# Fitting a nanobody to an aromatic patch with a charged rim

The site on this nuclear transport factor 2 family protein from Chromatiaceae mixes aromatic side chains with acidic residues, arginines and a polar loop. A nanobody has to cover the greasy surface while giving nearby polar groups partners in place of water. All structures and outcomes described here are model predictions, not experimental results.

Target sequence: MTARSLFIGTALTLVCASALAAPEPAAEVRELFSAHEQALNGHDLKGLMALYVPGDKTVVMGTTPGERWVGGEQIADAYQHFFADFDPGTIKRDCPWVLSDASGDIGWINATCEYQDSLKGVARTYALNVSAVLRKLDGAWKLQAMHFSNPTAP

Starting nanobody: QVQLVETGGGLVQPGGSLRLSCTASGYDIKYYTMNWVRQAPGKGLEWLSGIAPGEGYTYYVDSVKGRFTISRDNAKNTLYLQMNSLQPDDTAVYFCARNSPFISIPGLYAYWGQGTQVTVSS

Predicted starting complex, target first:
């Protein structure tokens, strides 16, 4: 048996990845977007509201003209009532297009999302465009503005 | 607890008028889109009119424009439908309904009143 062995395999890879860097700001914004959906899906009002900037300059806008909820009290009221509109834990969201970034303490995300959920066991599907502006406060990203729209079919 | 209660239905002659009321409790109607819908005997639901939150823009299906007027009194938390020039094909159960917050899904209303019967007959 003739062994042809010349694998001089000294791949000394100095991998400087042993200290995991903090997530990049764009990824941190996407993580908040995921945390928001998880809290919504679980009907977790307290957890959901903790993701919003406190005060009277925070807004969520709905798909119907004139729909806006300003400040924690109105936003919490809207989510409390929205929980009656789907069975908890049934949302399945798929966002085939997502673009997020940040500059300093300001972040933003835009997504086109497809949803499945159920209400009283009856399955449904729908689609939303979602836009949000975030602020980093005390080291945490929080929602300053969130806007839902329906994709218009031709 | 959200509750919607319709009143003001009844029997009326063709060409007559009725005013329907929908009193809401458990939320402030000024922050939500409110609607009137009806169901004629043996028919599906028909959306008639809506009023947006805030400035209160109003919308109507073509068949009731000029005859029906939607309005609200935010201080009384009450939605109204003034119906004029009523005809026999306006006979139906009339419901008020609130849109879902954030998302308008056609034909889906989580909160409805019990309905009030309107009968237009000679």
């Amino acid at each position: 048996m003739t062994a042809r062995s010349l694998f001089i395999g000294t791949a000394l890879t100095l991998v400087c990845a042993s200290a995991l860097a903090a997530p990049e700001p764009a990824a941190e914004v996407r993580e908040l977007f995921s945390a928001h959906e998880q809290a919504l899906n679980g009907h977790d009002l307290k957890g959901l509201m903790a993701l919003y900037v406190p005060g009277d300059k925070t807004v969520v806008m709905g798909t119907t003209p004139g729909e806006r909820w300003v400040g924690g009290e109105q936003i919490a009221d809207a989510y409390q009532h929205f929980f009656a509109d789907f069975d908890p834990g049934t949302i399945k969201r798929d966002c085939p297009w997502v673009l997020s970034d940040a500059s300093g303490d300001i972040g933003w995300i835009n997504a086109t999302c497809e949803y499945q959920d159920s209400l009283k066991g009856v399955a449904r599907t729908y689609a939303l465009n979602v836009s949000a502006v975030l602020r980093k406060l005390d080291g945490a990203w929080k929602l300053q503005a969130m806007h839902f729209s329906n994709p218009t079919a031709p | 607890q959200v509750q919607l209660v319709e009143t003001g239905g009844g029997l009326v002659q063709p060409g007559g008028s009725l005013r329907l009321s929908c009193t809401a409790s458990g939320y402030d109607i000024k922050y939500y889109t409110m609607n009137w819908v009806r169901q004629a005997p043996g028919k599906g639901l028909e959306w008639l009119s809506g009023i947006a939150p805030g400035e209160g823009y109003t919308y109507y299906v073509d068949s009731v424009k000029g005859r029906f007027t939607i309005s609200r009194d935010n201080a009384k938390n009450t939605l109204y439908l003034q119906m004029n020039s009523l005809q026999p094909d306006d006979t139906a159960v009339y419901f008020c309904a609130r849109n879902s917050p954030f998302i308008s899904i056609p034909g889906l209303y989580a909160y409805w009143g019990q309905g009030t019967q309107v009968t237009v007959s000679s």

Numbering is sequential along each chain, without an antibody scheme, and all replacements are in the nanobody. Initially, its CDR3 sets F102 against target V60, W69, A78, Y79, F82 and F148, with CDR1 and CDR2 alongside. Each mutant is made from, and compared with, the current lead.

## CDR1 and CDR3 along the target helix

Y31H replaces a CDR1 tyrosine that touches and hydrogen-bonds to target Q74, with a backbone bond to target W69. Predicted binding is about unchanged. Histidine keeps only the backbone bond, suggesting that the Q74 contact is dispensable.

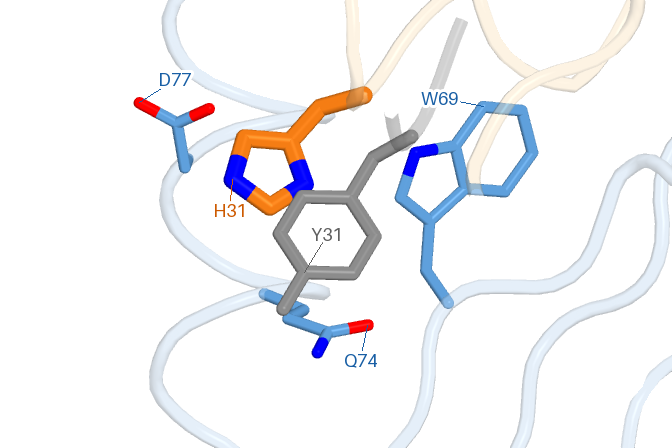
Y31H near target W69, Q74 and D77, with the old side chain gray, the new one orange and target residues blue. Only one of the repeated predictions is pictured each time, with dashes for its possible hydrogen bonds; the discussion ignores those that don't recur across predictions.

S100N changes a CDR3 serine hydrogen-bonded to target D85. The mutant roughly matches the starting design in silico. Asparagine rests against D85 without that bond, apparently an even trade.

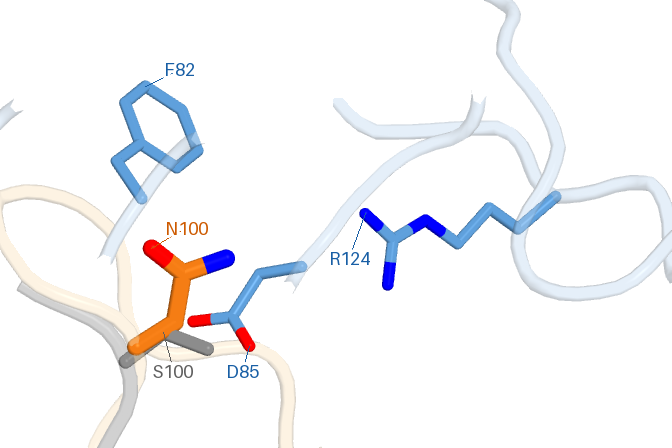
S100N beside target F82, D85 and R124.

P101V+A110P alters a CDR3 proline lying against target W69, A78, H81 and F82, and an alanine grazing target D85. The pair is predicted to strengthen binding and becomes the current lead. V101 keeps those neighbours and adds a backbone hydrogen bond to D85, while P110 meets target D85 and L119. Valine offers an amide hydrogen that proline lacks, and the new proline may stiffen the loop, so either could be responsible.

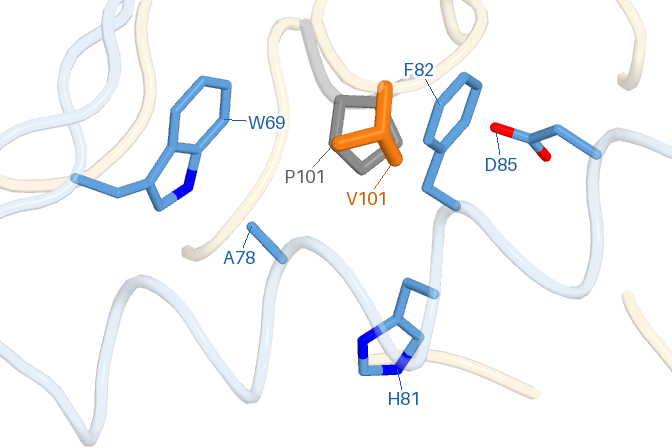
P101V among target W69, A78, H81, F82 and D85.

Y31H+E55D replaces the tyrosine, now against target D77, and a CDR2 glutamate with no stable partner. Computed binding hardly moves. H31 makes a backbone bond to target W69 and D55 a salt bridge to target R68, perhaps too exposed to add much.

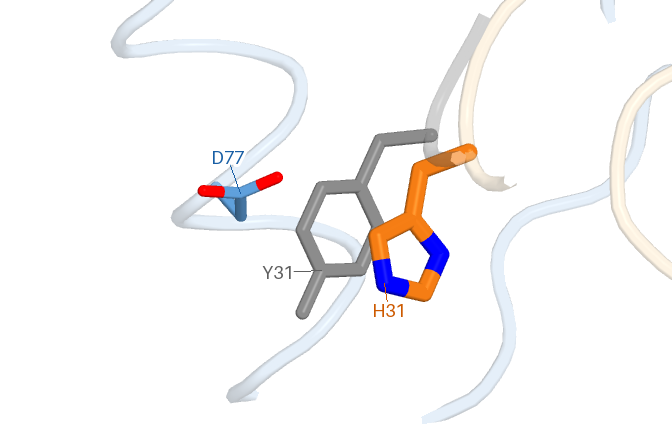
Y31H beside target D77.

Y31H+P106Y changes the same tyrosine on target D77, along with a CDR3 proline lacking steady contact. This mutant performs on a par with the current lead in silico. H31 again bonds to target W69, while Y106 only brushes target N150 and probably buries little surface.

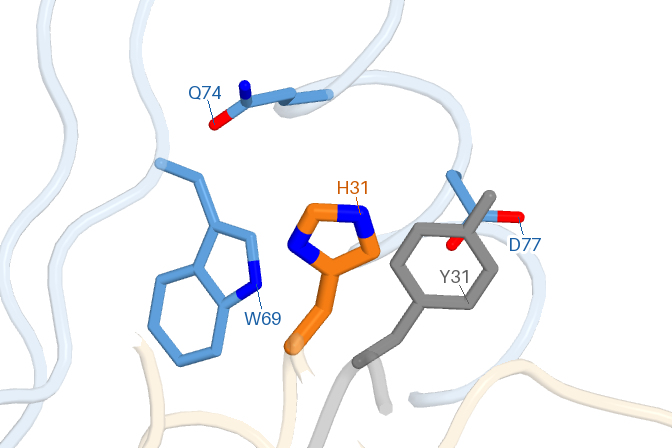
Y31H with target W69, Q74 and D77.

## CDR2 and the edges of the aromatic patch

P53V+I103F replaces a CDR2 proline on target E67 and a CDR3 isoleucine on target Y126 and L128. The combination is predicted to weaken binding. V53 still touches E67, and F103 additionally reaches target T63 and F82. The ring may crowd the site, or CDR2 may miss its rigid proline.

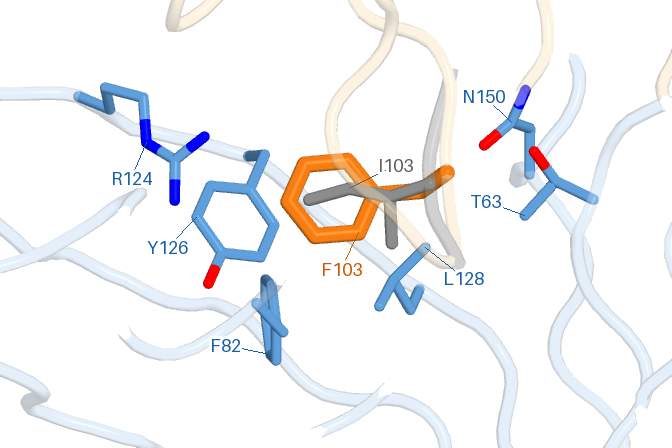
I103F among target T63, F82, R124, Y126, L128 and N150.

P53T+S100D changes that proline on target E67 and the serine resting on target D85. It underperforms badly in silico. T53 touches target G66 and E67, while D100 gains a salt bridge to target R124 but sits close to the negative D85. Repulsion is plausible, although the proline is also gone, as is the bond from nanobody T33 to target E67.

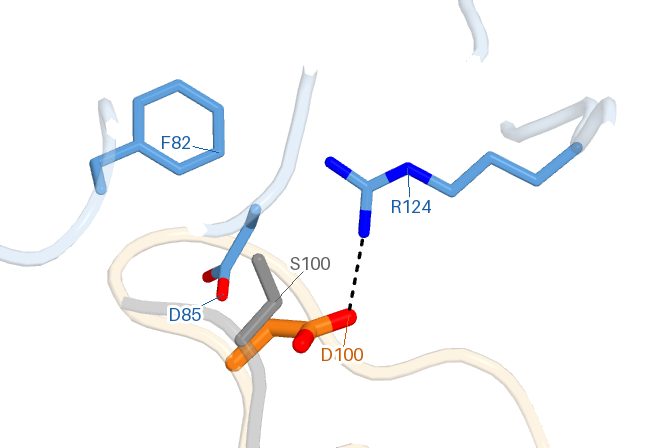
S100D beside target F82, D85 and R124.

Y31H alone replaces the tyrosine lying on target D77. The prediction is essentially level. Histidine only skims target W69 and D77, seemingly offering no better grip.

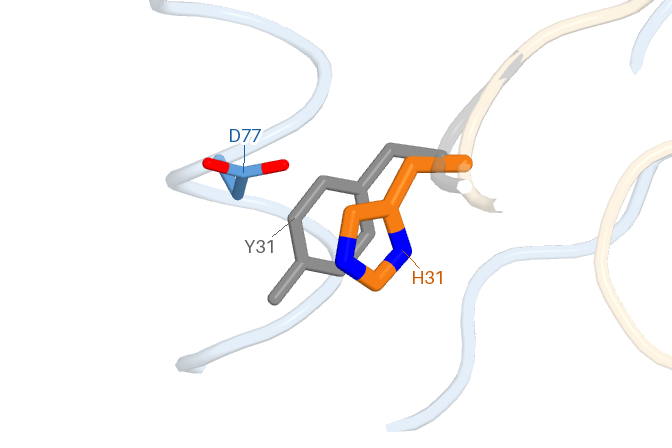
Y31H next to target D77.

## Facing the target's polar loop

N99A removes a CDR3 side chain hydrogen-bonded to target T64. The mutant outperforms the current lead in silico and is carried forward. Alanine has no lasting target contact, though nanobody Y57 now settles on target P65. The contacts do not clearly explain the gain; a smaller residue may let the loops seat better.

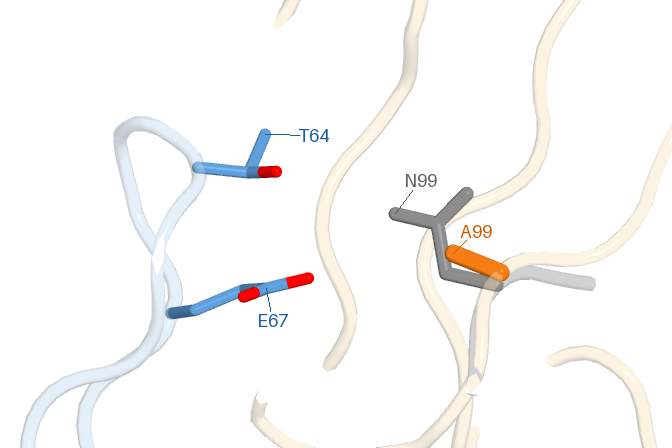
N99A near target T64 and E67.

Y32T+T33H replaces a CDR1 tyrosine against target H81 and a threonine hydrogen-bonded to target E67. Predicted binding weakens sharply. T32 scarcely reaches H81, and H33 touches E67 but bonds instead to target T64 and the P65 backbone. Nanobody F102 also loses its backbone pairing with target T63, so the new bonds may come at the expense of CDR3 seating.

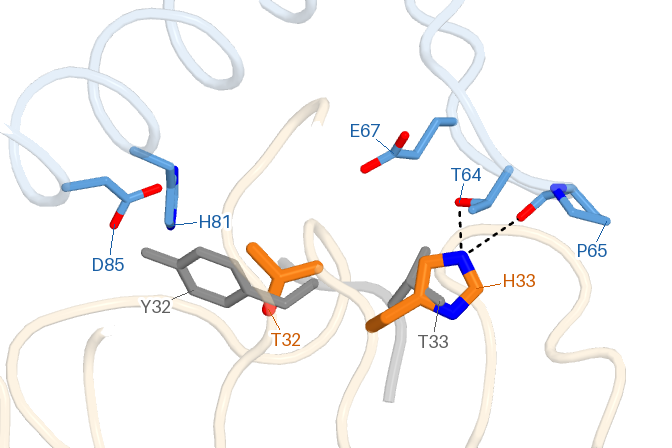
Y32T+T33H with target T64, P65, E67, H81 and D85.

T33L changes only the threonine bonded to target E67. It underperforms in silico. Leucine leans on target T64 but has no hydroxyl for E67, and the pairing of nanobody F102 with target T63 disappears again. A small polar side chain seems to suit this spot.

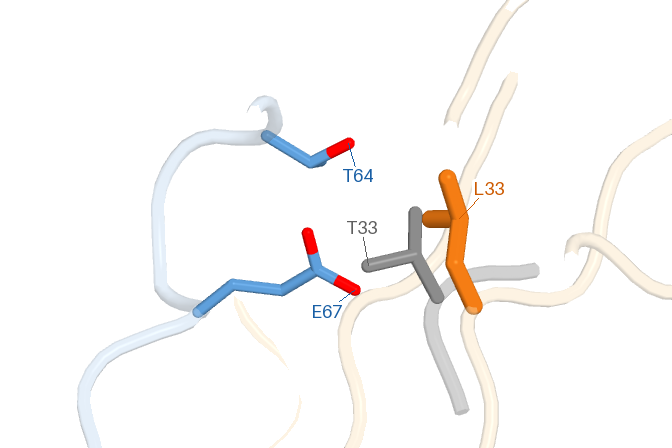
T33L beside target T64 and E67.

## CDR3 across the centre of the site

V101I enlarges the valine that touches target W69, A78, H81 and F82. Modelled binding stays much the same. Isoleucine meets the same residues, suggesting room for an extra carbon but no reward for it.

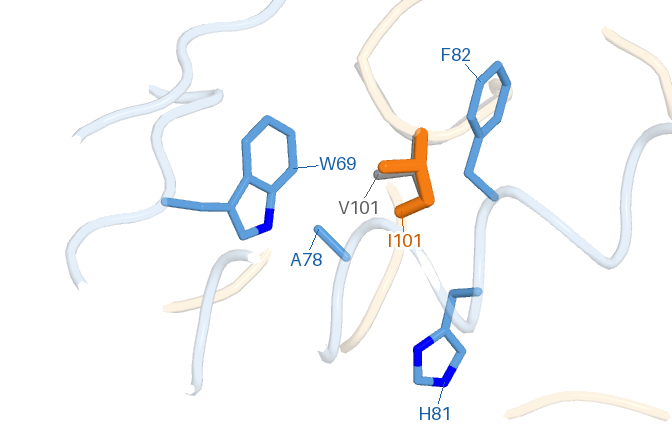
V101I among target W69, A78, H81 and F82.

S100Y puts a ring in place of the serine against target D85. In silico, there is little to choose between them. Tyrosine lies against target D85 and R124, so this position appears to tolerate neutral residues of quite different sizes.

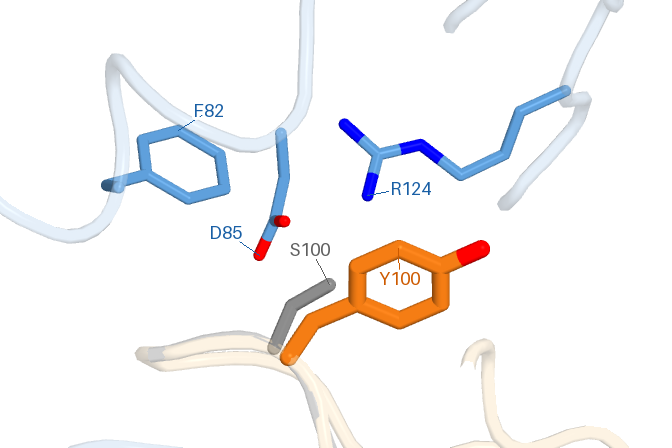
S100Y beside target F82, D85 and R124.

S104V replaces a serine that touches target T64 and makes backbone hydrogen bonds to target T63 and N150. The replacement is predicted to weaken binding greatly. Both bonds vanish, and valine makes only glancing contact with these residues. Its branched side chain probably keeps the backbone from approaching closely.

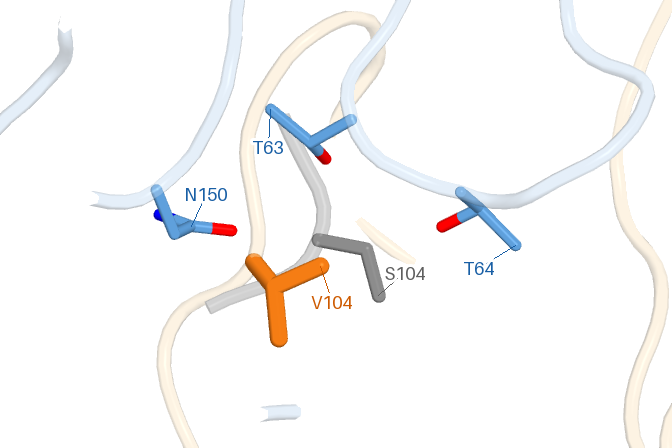
S104V near target T63, T64 and N150.

R98Y exchanges the arginine that forms a salt bridge with target D85. This mutant underperforms by a wide margin in silico. Tyrosine hardly reaches target H81, the nanobody shifts, and contacts with target T64, P65 and E67 are lost. The charge pair likely helps orient the whole binder.

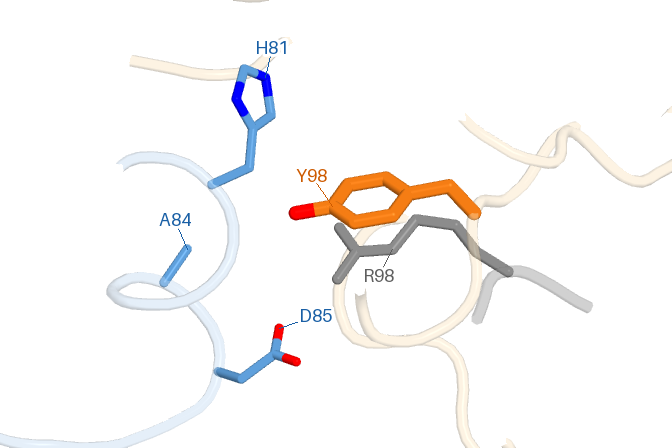
R98Y with target H81, A84 and D85.

## CDR1 between helix and loop

Y32E+T33S replaces the tyrosine on target H81 and the threonine bonded to target E67. Binding is predicted to weaken severely. No reliable bound arrangement emerges, so there are no contacts to interpret. Trading a ring for an acid near an already acidic surface may hurt, but the replacements cannot be separated.

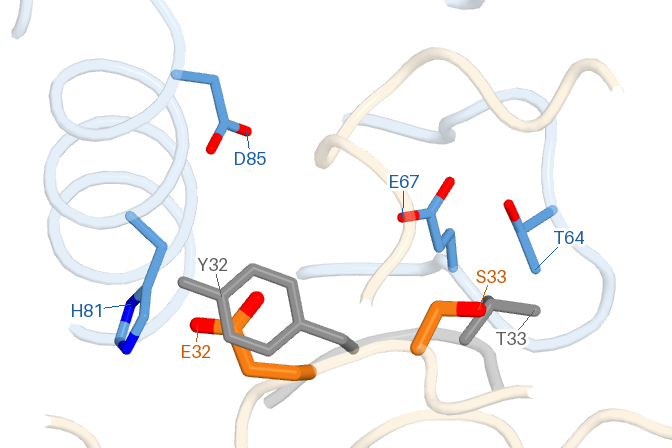
Y32E+T33S with target T64, E67, H81 and D85.

Y31H replaces a tyrosine that, in the current lead, rests on target H81. The mutant outperforms that lead in silico and is kept. Histidine retains the H81 contact and adds a hydrogen bond to target D77. The same replacement is neutral before N99A, which suggests that the alanine subtly changes how CDR1 meets the helix.

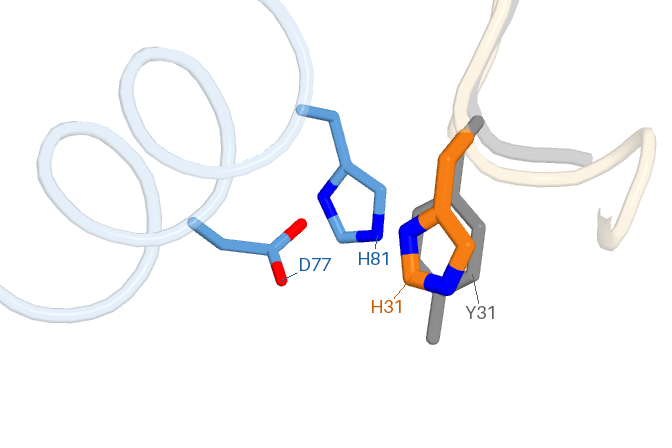
Y31H beside target D77 and H81.

## The assembled interface

The best design overall is Y31H+N99A+P101V+A110P. It far outperforms the starting nanobody in silico, and its interface is predicted with confidence.

Final sequence: QVQLVETGGGLVQPGGSLRLSCTASGYDIKHYTMNWVRQAPGKGLEWLSGIAPGEGYTYYVDSVKGRFTISRDNAKNTLYLQMNSLQPDDTAVYFCARASVFISIPGLYPYWGQGTQVTVSS

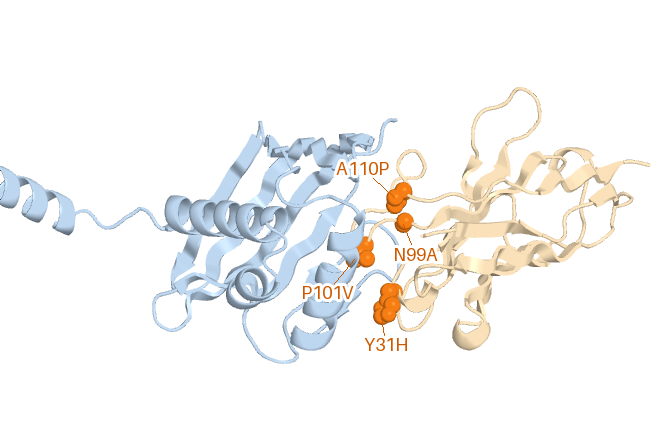
The final complex, with the target pale blue, the nanobody pale orange and side chains that differ from the start as orange spheres.

The predictions favor a hydrophobic CDR3 centre: valine or isoleucine at 101, F102 in the aromatic patch, and I103 on target Y126 and L128. Around it, they favor well-placed polar groups, with nanobody R98 paired to target D85, T33 bonded to target E67, and a small S104 whose backbone reaches target T63 and N150. Alanine is preferred at 99 and, in that setting, histidine at 31 facing target D77. Nanobody P110 is supported only together with V101.

The predictions disfavor larger hydrophobic residues at nanobody positions 33 and 104, and tyrosine in place of the charge at 98. More tentatively, because the evidence comes from paired replacements, they favor keeping Y32, P53 and I103 and avoiding an acid at 100, next to target D85.